The target was the YjbR protein from Paracoccus.

Target sequence: MSDVSPAAGALDGARAAWDCLQSVALPAGWRRDLTENGFIQHDLRFYHGDDWMFSAVMNQGWVLWYSRRPAIRAGLVDPAAMLDAFPDARWKDKGEVKLRLSDESQAQAVWDWTMGR

Starting antibody Fv, with VH and VL each numbered sequentially: VH: EVQLLESGGGLVQPGGSLRLSCAASGFTLGIFIMSWVRQAPGKGLEWVSSILNAFLKTYYADSVKGRFTISRDNSKNTLYLQMNSLRAEDTAVYYCARFSFGQYDTAYTMDVWGQGTTVTVSS VL: QAVLTQPASLSASPGASASLTCTLRSGISVGSNIIYWYQQKPGSPPQYLLRYKSDSDKQQGSGVPSRFSGSKDASANAGILLISGLQSEDEADYYCMILGKKGAVFGGGTKLTVL

Structure prediction before any mutation:
Amino acid sequence: MSDVSPAAGALDGARAAWDCLQSVALPAGWRRDLTENGFIQHDLRFYHGDDWMFSAVMNQGWVLWYSRRPAIRAGLVDPAAMLDAFPDARWKDKGEVKLRLSDESQAQAVWDWTMGR
Amino acid sequence: EVQLLESGGGLVQPGGSLRLSCAASGFTLGIFIMSWVRQAPGKGLEWVSSILNAFLKTYYADSVKGRFTISRDNSKNTLYLQMNSLRAEDTAVYYCARFSFGQYDTAYTMDVWGQGTTVTVSS
Amino acid sequence: QAVLTQPASLSASPGASASLTCTLRSGISVGSNIIYWYQQKPGSPPQYLLRYKSDSDKQQGSGVPSRFSGSKDASANAGILLISGLQSEDEADYYCMILGKKGAVFGGGTKLTVL
Repeated sequence: MSDVSPAAGALDGARAAWDCLQSVALPAGWRRDLTENGFIQHDLRFYHGDDWMFSAVMNQGWVLWYSRRPAIRAGLVDPAAMLDAFPDARWKDKGEVKLRLSDESQAQAVWDWTMGR
Repeated sequence: EVQLLESGGGLVQPGGSLRLSCAASGFTLGIFIMSWVRQAPGKGLEWVSSILNAFLKTYYADSVKGRFTISRDNSKNTLYLQMNSLRAEDTAVYYCARFSFGQYDTAYTMDVWGQGTTVTVSS
Repeated sequence: QAVLTQPASLSASPGASASLTCTLRSGISVGSNIIYWYQQKPGSPPQYLLRYKSDSDKQQGSGVPSRFSGSKDASANAGILLISGLQSEDEADYYCMILGKKGAVFGGGTKLTVL
């Protein structure tokens, strides 16, 4: 494409974050599935056993990373610690935590932080 | 101000072709999901096609699949709809529309619409 | 069977309320869908009004008066657009929409007459 505007660079960063999360190595007992919720929404879901632990949702300029209640109950995510470690993290309804990821390094950082790195 | 302006409509015979254009101003078209929606005379709205921003995926209503192609040129900030093998039932006002996005949610709305361009397919 | 069904017309008096329904086809749950609403006046393009998934997940369009609101009737499998304090300028066509797996789907529209 001929477009090199700042807007195109923002999309490249979001795509790199997405590609990062699509390719991270999963521990034993984990799986990753793409679920398409309508034609626009791409939801990359991370499961441990039957528990839906995380989602990565592609947006128009970032990836939305959701730490779901099973991840919090299992102790993989302490919400207060996540809000402190990632200034862009926010509470979501029902005690979940969401985080906007704008590039590959942010995606790798939250994965490493979450999964024991 | 954010605006969309369609052009390229006109009278065409069945089996013919037209290319519609939608010029965007006040925002960068390439970071948004863009769509075409049509409305036949006296009828309701029908979604025609969308082009997604991040994956360059395109989607089409079954009624136009294989005949219409959505595309964009980011250097001209313009969306296109190439319409081939036109039929009488393609007669409509064609709108382009921009999907908005939520900062921390997954809901998408068609928040900006153009004024439309009229396509008439008639012998 | 249409994916989204709206009554073709509805009449109401100035100052009253109108309740416009958008019924989803059997097999598609209103509870799992965001219902989007658009207004179209004669000779004009549609304009976004609001969306509703739940009371904690809804959005009013820019400049849309608070007398427009969304809700759901789960027993009828329907989205609802409520317009209170009807004004003559509310006379328009109203469309509901959902985002399906293969694209956007609009209802057939309801013509609201304010008399």

All structures and changes in binding described here were predicted by computation, and none was measured.

Trial 1 changed VL Leu99 to Ile. The variant's predicted binding underperformed the starting design, which remained the baseline. Leu99, in CDR-L3, had rested against target Phe39 and Ile40. With Ile there, the complex could not be modelled reliably. Ile is just as hydrophobic but branches closer to the backbone, which suggested that shape mattered at this spot.

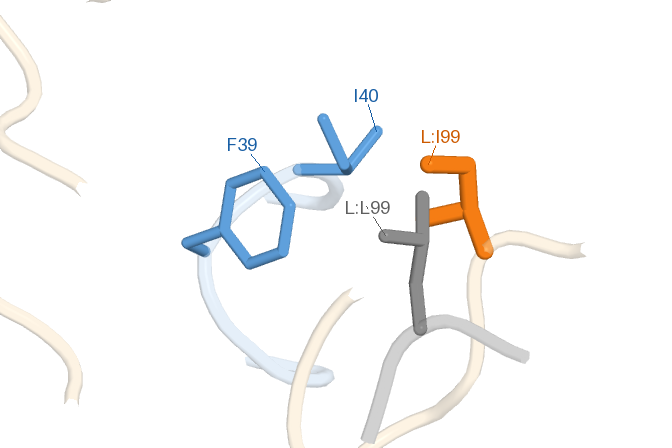
VL Leu99 to Ile, with the old side chain in gray, the new one in orange and target Phe39 and Ile40 in blue. Throughout, dashed lines are the polar contacts of just the one model drawn; the text counts only contacts that most of the models share.

Trial 2 combined VH Tyr104 to Leu with VL Gly103 to Lys. If both were made, binding was expected to be poorer, so the baseline stood. Tyr104, in CDR-H3, had lain against target Arg90, Lys98 and Arg100, hydrogen bonding to the backbone of Asp88 and, through its own backbone, to Lys98. VL Gly103 had only grazed target Phe39. The variant gave no dependable bound structure. Losing the aromatic ring and its hydroxyl was a plausible cost, but the two mutations were not separated.

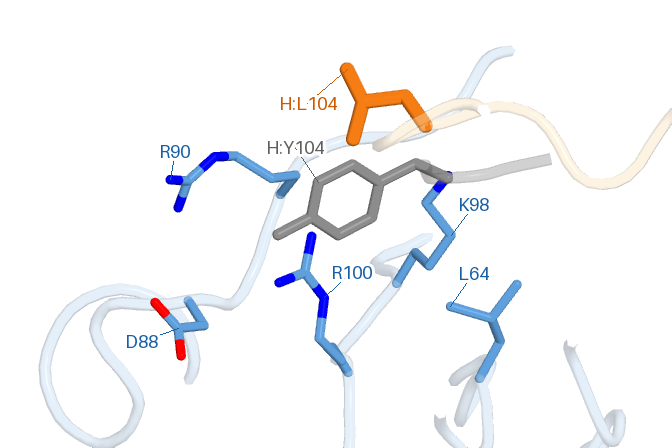
VH Tyr104 to Leu, with target Leu64, Asp88, Arg90, Lys98 and Arg100.

Trial 3 paired VL Leu99 to Ile with VL Gly103 to Arg, both in CDR-L3. Carrying them, the binder was predicted to bind better than the baseline, and the pair was kept. Ile99 lay against target Phe39 and Ile40 as Leu had, and Arg103, like Gly, only brushed Phe39. Elsewhere, VH Phe32 gained contact with target Gln60, and VH Phe101 gained contact with Asn59 and a backbone hydrogen bond to Gln60. VH Asn53 lost its packing against target Leu11 and Gln60 and its hydrogen bond to the latter. Since Ile99 alone had ranked worse, Arg103 made the difference in this background, although its own faint contact did not explain how.

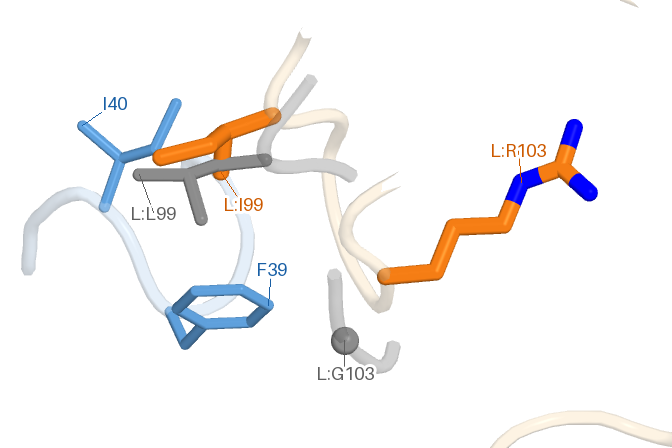
VL Leu99 to Ile and VL Gly103 to Arg, with target Phe39 and Ile40.

Trial 4 changed VH Phe101 to Asn and VL Ala104 to Trp. With these mutations, predicted affinity fell sharply, and neither was kept. Phe101, in CDR-H3, had leaned on target Asn59 and made a backbone hydrogen bond to Gln60, while Ala104, in CDR-L3, had scarcely reached target Phe39. No reliable placement emerged for the variant. Removing an aromatic surface from one loop or crowding the other with a large ring could each have been responsible.

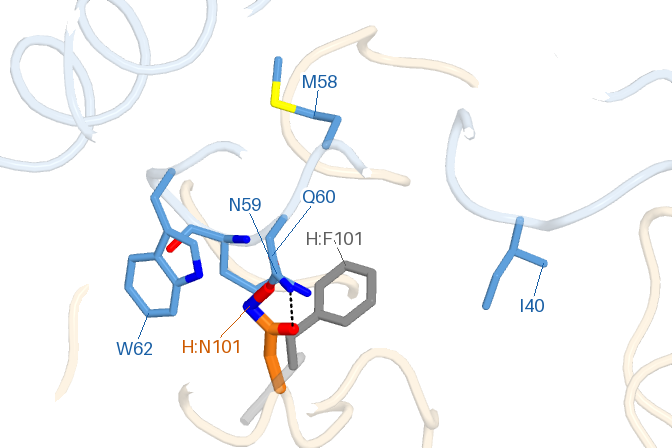
VH Phe101 to Asn, with target Ile40, Met58, Asn59, Gln60 and Trp62.

Trial 5 introduced VH Leu56 to Pro and VL Asn33 to Tyr. Under this pair, modelled binding was better, and the variant became the baseline. Neither position, in CDR-H2 and CDR-L1 respectively, touched the target consistently before or after, so the contacts did not explain the gain. An indirect effect on loop shape was possible.

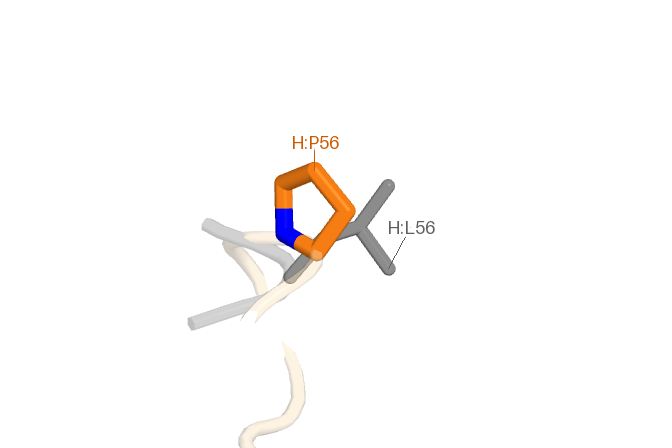
VH Leu56 to Pro, with no target residue near enough to be drawn.

Trial 6 changed VH Phe32 to Asn and VL Gly100 to Phe. The variant's computed binding underperformed the baseline by a wide margin, and it was dropped. Phe32, in CDR-H1, had rested on target Gln60, and Gly100, in CDR-L3, had shared a backbone-to-backbone hydrogen bond with target Phe39. The new complex was too uncertain to interpret. Glycine allows close approaches and backbone angles that Phe may have prevented, though the lost VH ring could also have mattered.

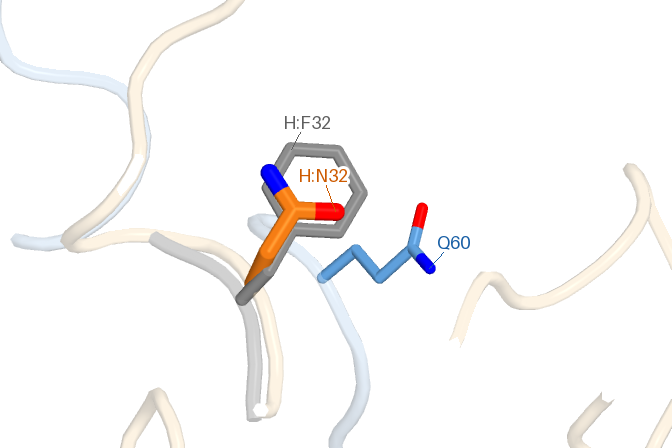
VH Phe32 to Asn, with target Gln60.

Trial 7 combined VH Ala54 to Phe with VH Thr106 to Pro. With both made, binding was expected to be comparable, and the baseline was unchanged. In CDR-H2, Phe54 retained alanine's backbone hydrogen bond to target Arg15 and its contact with Met58, and added packing against Arg15 and Trp18. In CDR-H3, Thr106 had made a backbone hydrogen bond to target Gln41 and lain against Tyr66, whereas Pro only skimmed Gln41, Leu64 and Tyr66. VH Phe55 also lost target Met58, and the backbone bond to target Phe39 passed from VL Gly100 to VL Lys101. Gains and losses may have cancelled.

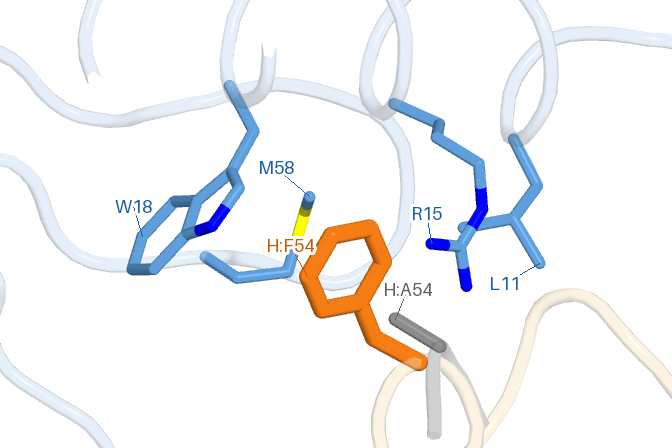
VH Ala54 to Phe, with target Leu11, Arg15, Trp18 and Met58.

Trial 8 changed VL Ile99 to Phe. Carrying it, the binder was predicted to bind far worse than the baseline, so Ile stayed. Ile99 had fitted against target Phe39 and Ile40, while the Phe variant could not be placed with any certainty. The ring was probably too bulky for a site that had accommodated Leu and, alongside VL Arg103, Ile.

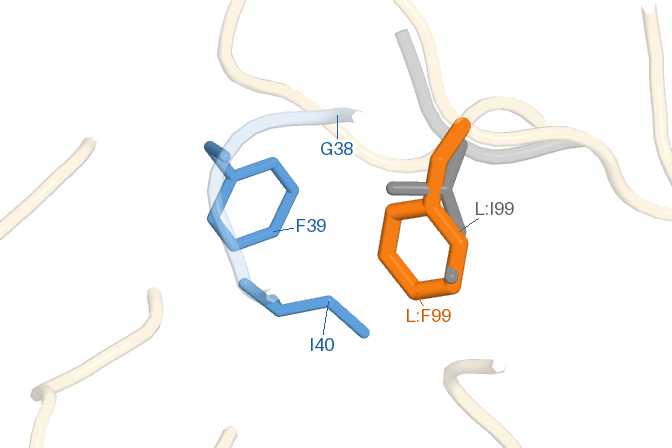
VL Ile99 to Phe, laid onto the earlier design's pose, with target Gly38, Phe39 and Ile40.

Trial 9 changed VH Asn53 to Lys. With this mutation, predicted affinity fell steeply, and Asn was retained. Asn53, in CDR-H2, had made only glancing contact with target Leu11, Asn59 and Gln60, and the variant yielded no trustworthy complex. Such light contacts did not account for so large a loss, although a long, charged side chain may have been hard to fit there.

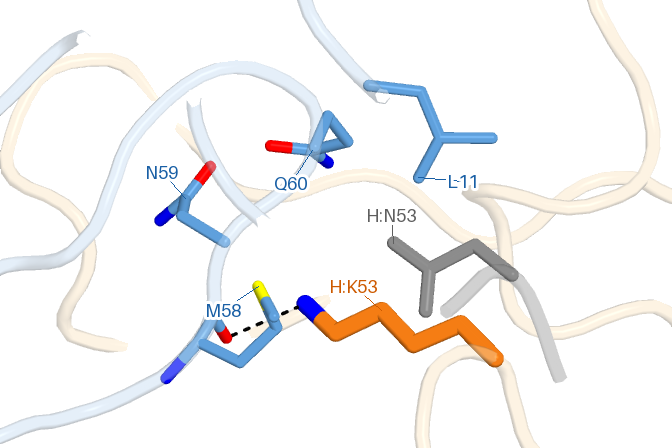
VH Asn53 to Lys, with target Leu11, Met58, Asn59 and Gln60.

Trial 10 changed VH Tyr108 to Pro. Under this mutation, modelled binding was far better, and it joined the baseline. Tyr108, in CDR-H3, had lain against target Ile40 and Asn59, and Pro kept only Ile40. The gain therefore did not seem to come from added contact at this position. Proline restricts the backbone and may have held the loop in a suitable shape, or removing the large ring may have let its neighbours settle.

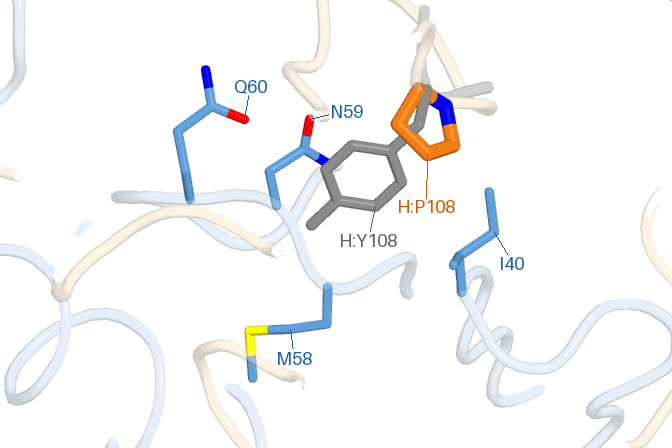
VH Tyr108 to Pro, with target Ile40, Met58, Asn59 and Gln60.

Trial 11 paired VH Asn53 to Ile with VH Ser100 to Gln. The variant's predicted binding greatly underperformed the baseline, and it was set aside. In this baseline, Asn53 hydrogen bonded to the backbone of target Asn59, and Ile replaced that bond with packing against Asn59 and Gln60. Position 100, in CDR-H3, hardly met target Gln60 with either side chain. VH Ile31 moved from target Pro6 to Ala7, and VH Tyr104 lost its hydrogen bond to target Arg100. Together with trial 9, this suggested a preference for small, polar Asn at position 53, though Gln100 could have contributed.

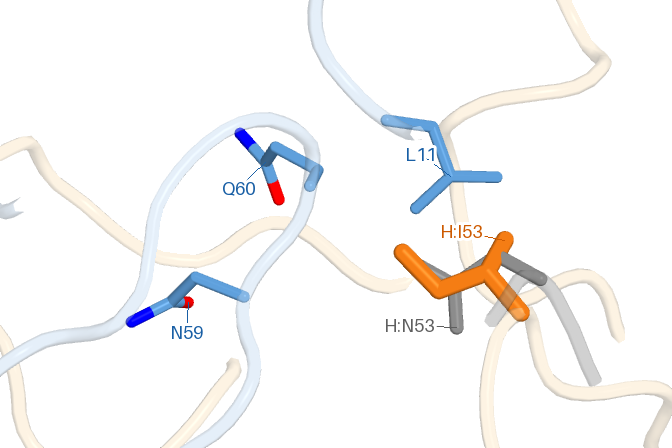
VH Asn53 to Ile, with target Leu11, Asn59 and Gln60.

Trial 12 changed VH Lys57 to Asn and VL Ala104 to Val. If both were made, binding was expected to be poorer, and neither was carried forward. Lys57, in CDR-H2, had formed a salt bridge with target Glu36, whereas the shorter, neutral Asn found no lasting partner. Val104 settled against target Phe39, which Ala had only grazed, and VH Phe55 lost contact with target Arg15. The added hydrophobic contact apparently did not repay these losses.

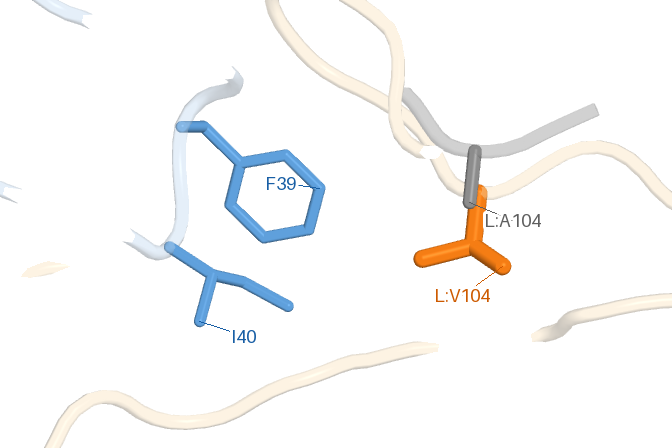
VL Ala104 to Val, with target Phe39 and Ile40.

Trial 13 combined VH Ala54 to Ile with VH Pro108 to Val. Carrying them, the binder was computed to bind far worse, and the baseline held. Ile54 kept the backbone bond to target Arg15 and the contact with Met58, and also reached Leu11. Val108 touched target Ile40 as Pro had. VH Phe55 lost target Arg15 and VL Ile99 lost target Gly38, but other contacts formed, leaving the size of the drop unexplained. Loss of proline's backbone restraint would have fitted trial 10, although a cost from the branched Ile54 was not excluded.

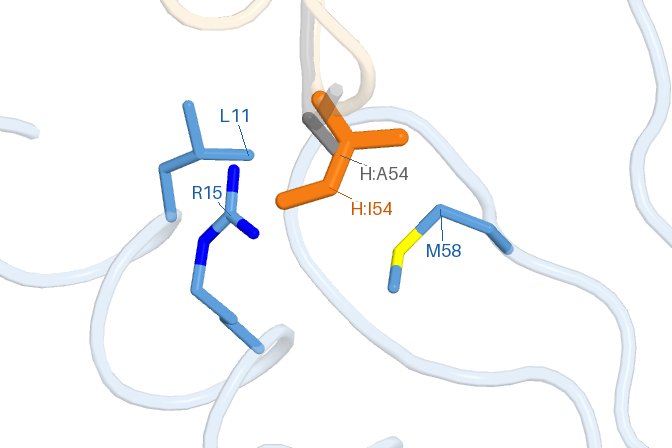
VH Ala54 to Ile, with target Leu11, Arg15 and Met58.

Trial 14 changed VH Phe101 to Arg and VH Thr106 to Pro. With this pair, predicted affinity fell a long way, and both were discarded. Phe101 had covered target Met58, Asn59 and Gln60. Arg kept the backbone bond to Gln60 and added a hydrogen bond to the backbone of target Ile40, but packed only against Asn59. Pro106 lost threonine's backbone bond to target Gln41 while lying against Val57, Leu64 and Tyr66. Because Pro106 had been part of a neutral pair in trial 7, the lost ring seemed the likelier cause, though that baseline had differed.

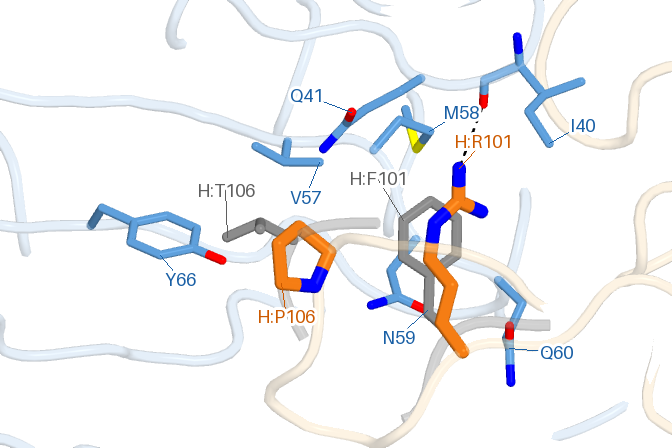
VH Phe101 to Arg and VH Thr106 to Pro, with target Ile40, Gln41, Val57, Met58, Asn59, Gln60 and Tyr66.

Trial 15 introduced VH Phe55 to Glu and VH Tyr104 to Glu. Under these mutations, modelled binding was far worse, and the baseline remained. Phe55, in CDR-H2, had nestled among target Arg15, Trp18, His42 and Met58, where Glu made no persistent contact. Glu104 kept the contact with target Arg90 and the backbone bond to Lys98, but lost tyrosine's hydrogen bonds to Asp88 and Arg100 and its packing against Lys98 and Arg100. The salt bridge from VH Lys57 to target Glu36 also disappeared. Although both sites held basic target residues, negative charge seemed a poor substitute for broad aromatic surfaces.

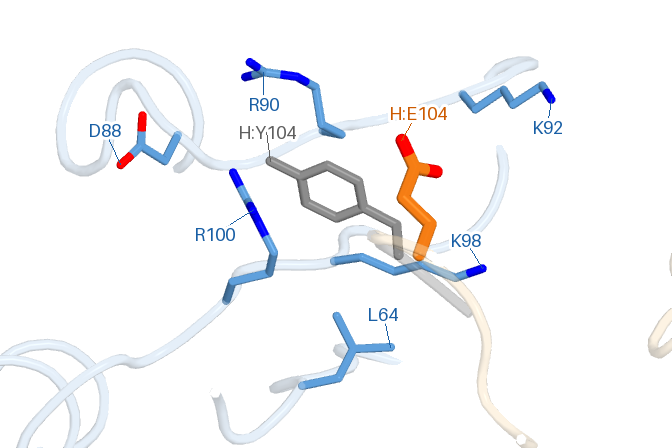
VH Tyr104 to Glu, with target Asp88, Arg90, Lys92, Lys98 and Arg100.

Trial 16 paired VH Leu52 to Asp with VH Phe101 to Arg. The variant's predicted binding fell far short of the baseline, and it was not kept. Leu52, in CDR-H2, had pressed against target Phe39, while Asp only brushed Phe39 and His42. Arg101 touched target Gln60 but lost the backbone bond to it, along with the contacts to Met58 and Asn59. The binder shifted on the target, and hydrogen bonds from VH Tyr104 to target Asp88 and Arg100 and from VH Thr106 to target Gln41 were lost. Placing charges at hydrophobic contacts probably unsettled the wider interface.

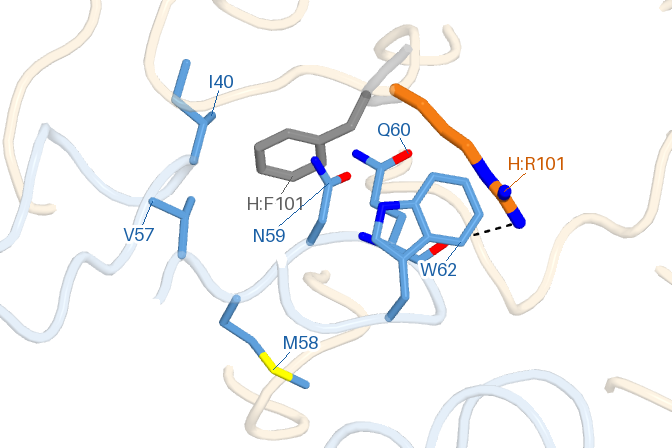
VH Phe101 to Arg, with target Ile40, Val57, Met58, Asn59, Gln60 and Trp62.

The best design overall was the baseline set in trial 10. It carried VH Leu56 to Pro and Tyr108 to Pro, together with VL Asn33 to Tyr, Leu99 to Ile and Gly103 to Arg. It was predicted to bind far better than the start, and its interface was modelled with confidence.

Final sequence: VH: EVQLLESGGGLVQPGGSLRLSCAASGFTLGIFIMSWVRQAPGKGLEWVSSILNAFPKTYYADSVKGRFTISRDNSKNTLYLQMNSLRAEDTAVYYCARFSFGQYDTAPTMDVWGQGTTVTVSS VL: QAVLTQPASLSASPGASASLTCTLRSGISVGSYIIYWYQQKPGSPPQYLLRYKSDSDKQQGSGVPSRFSGSKDASANAGILLISGLQSEDEADYYCMIIGKKRAVFGGGTKLTVL

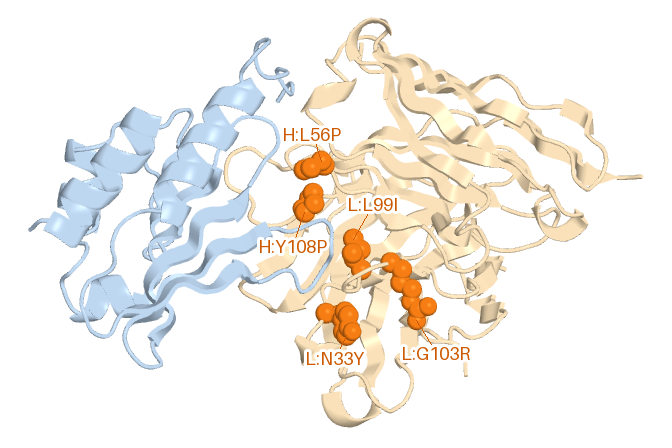
The whole final complex, with the target in pale blue, the binder in pale orange and the side chains that differ from the start as orange spheres.

The predictions favored a close-fitting, largely hydrophobic cradle for target Phe39 and Ile40. VH Trp47, Ser50, Leu52 and Tyr59 surrounded Phe39, VH Ile33, Phe99 and Pro108 met Ile40, and VL Ile99 touched both, beside the backbone hydrogen bond from VL Gly100. Ile99 was favored only in the company of VL Arg103, and Pro at VH 108 gave the clearest single gain. Aromatic side chains carried much of the remaining interface: VH Phe55 against target Arg15, Trp18, His42 and Met58, VH Phe101 along target Met58 to Gln60, and VH Tyr104 among target Asp88, Arg90, Lys98 and Arg100. The preferred designs also kept a small polar Asn at VH 53 and a positive Lys at VH 57, opposite target Glu36.

The predictions argued directly against Phe at VL 99 and Lys at VH 53. On the less certain evidence of paired mutations, they also disfavored exchanging the contacting aromatics or VH Leu52 for charged or smaller residues, and placing large rings at VL 100 or 104. Extra hydrophobic contact did not guarantee better predicted binding, and the favored designs preserved the aromatic contacts and the salt bridge while changing the loops around them.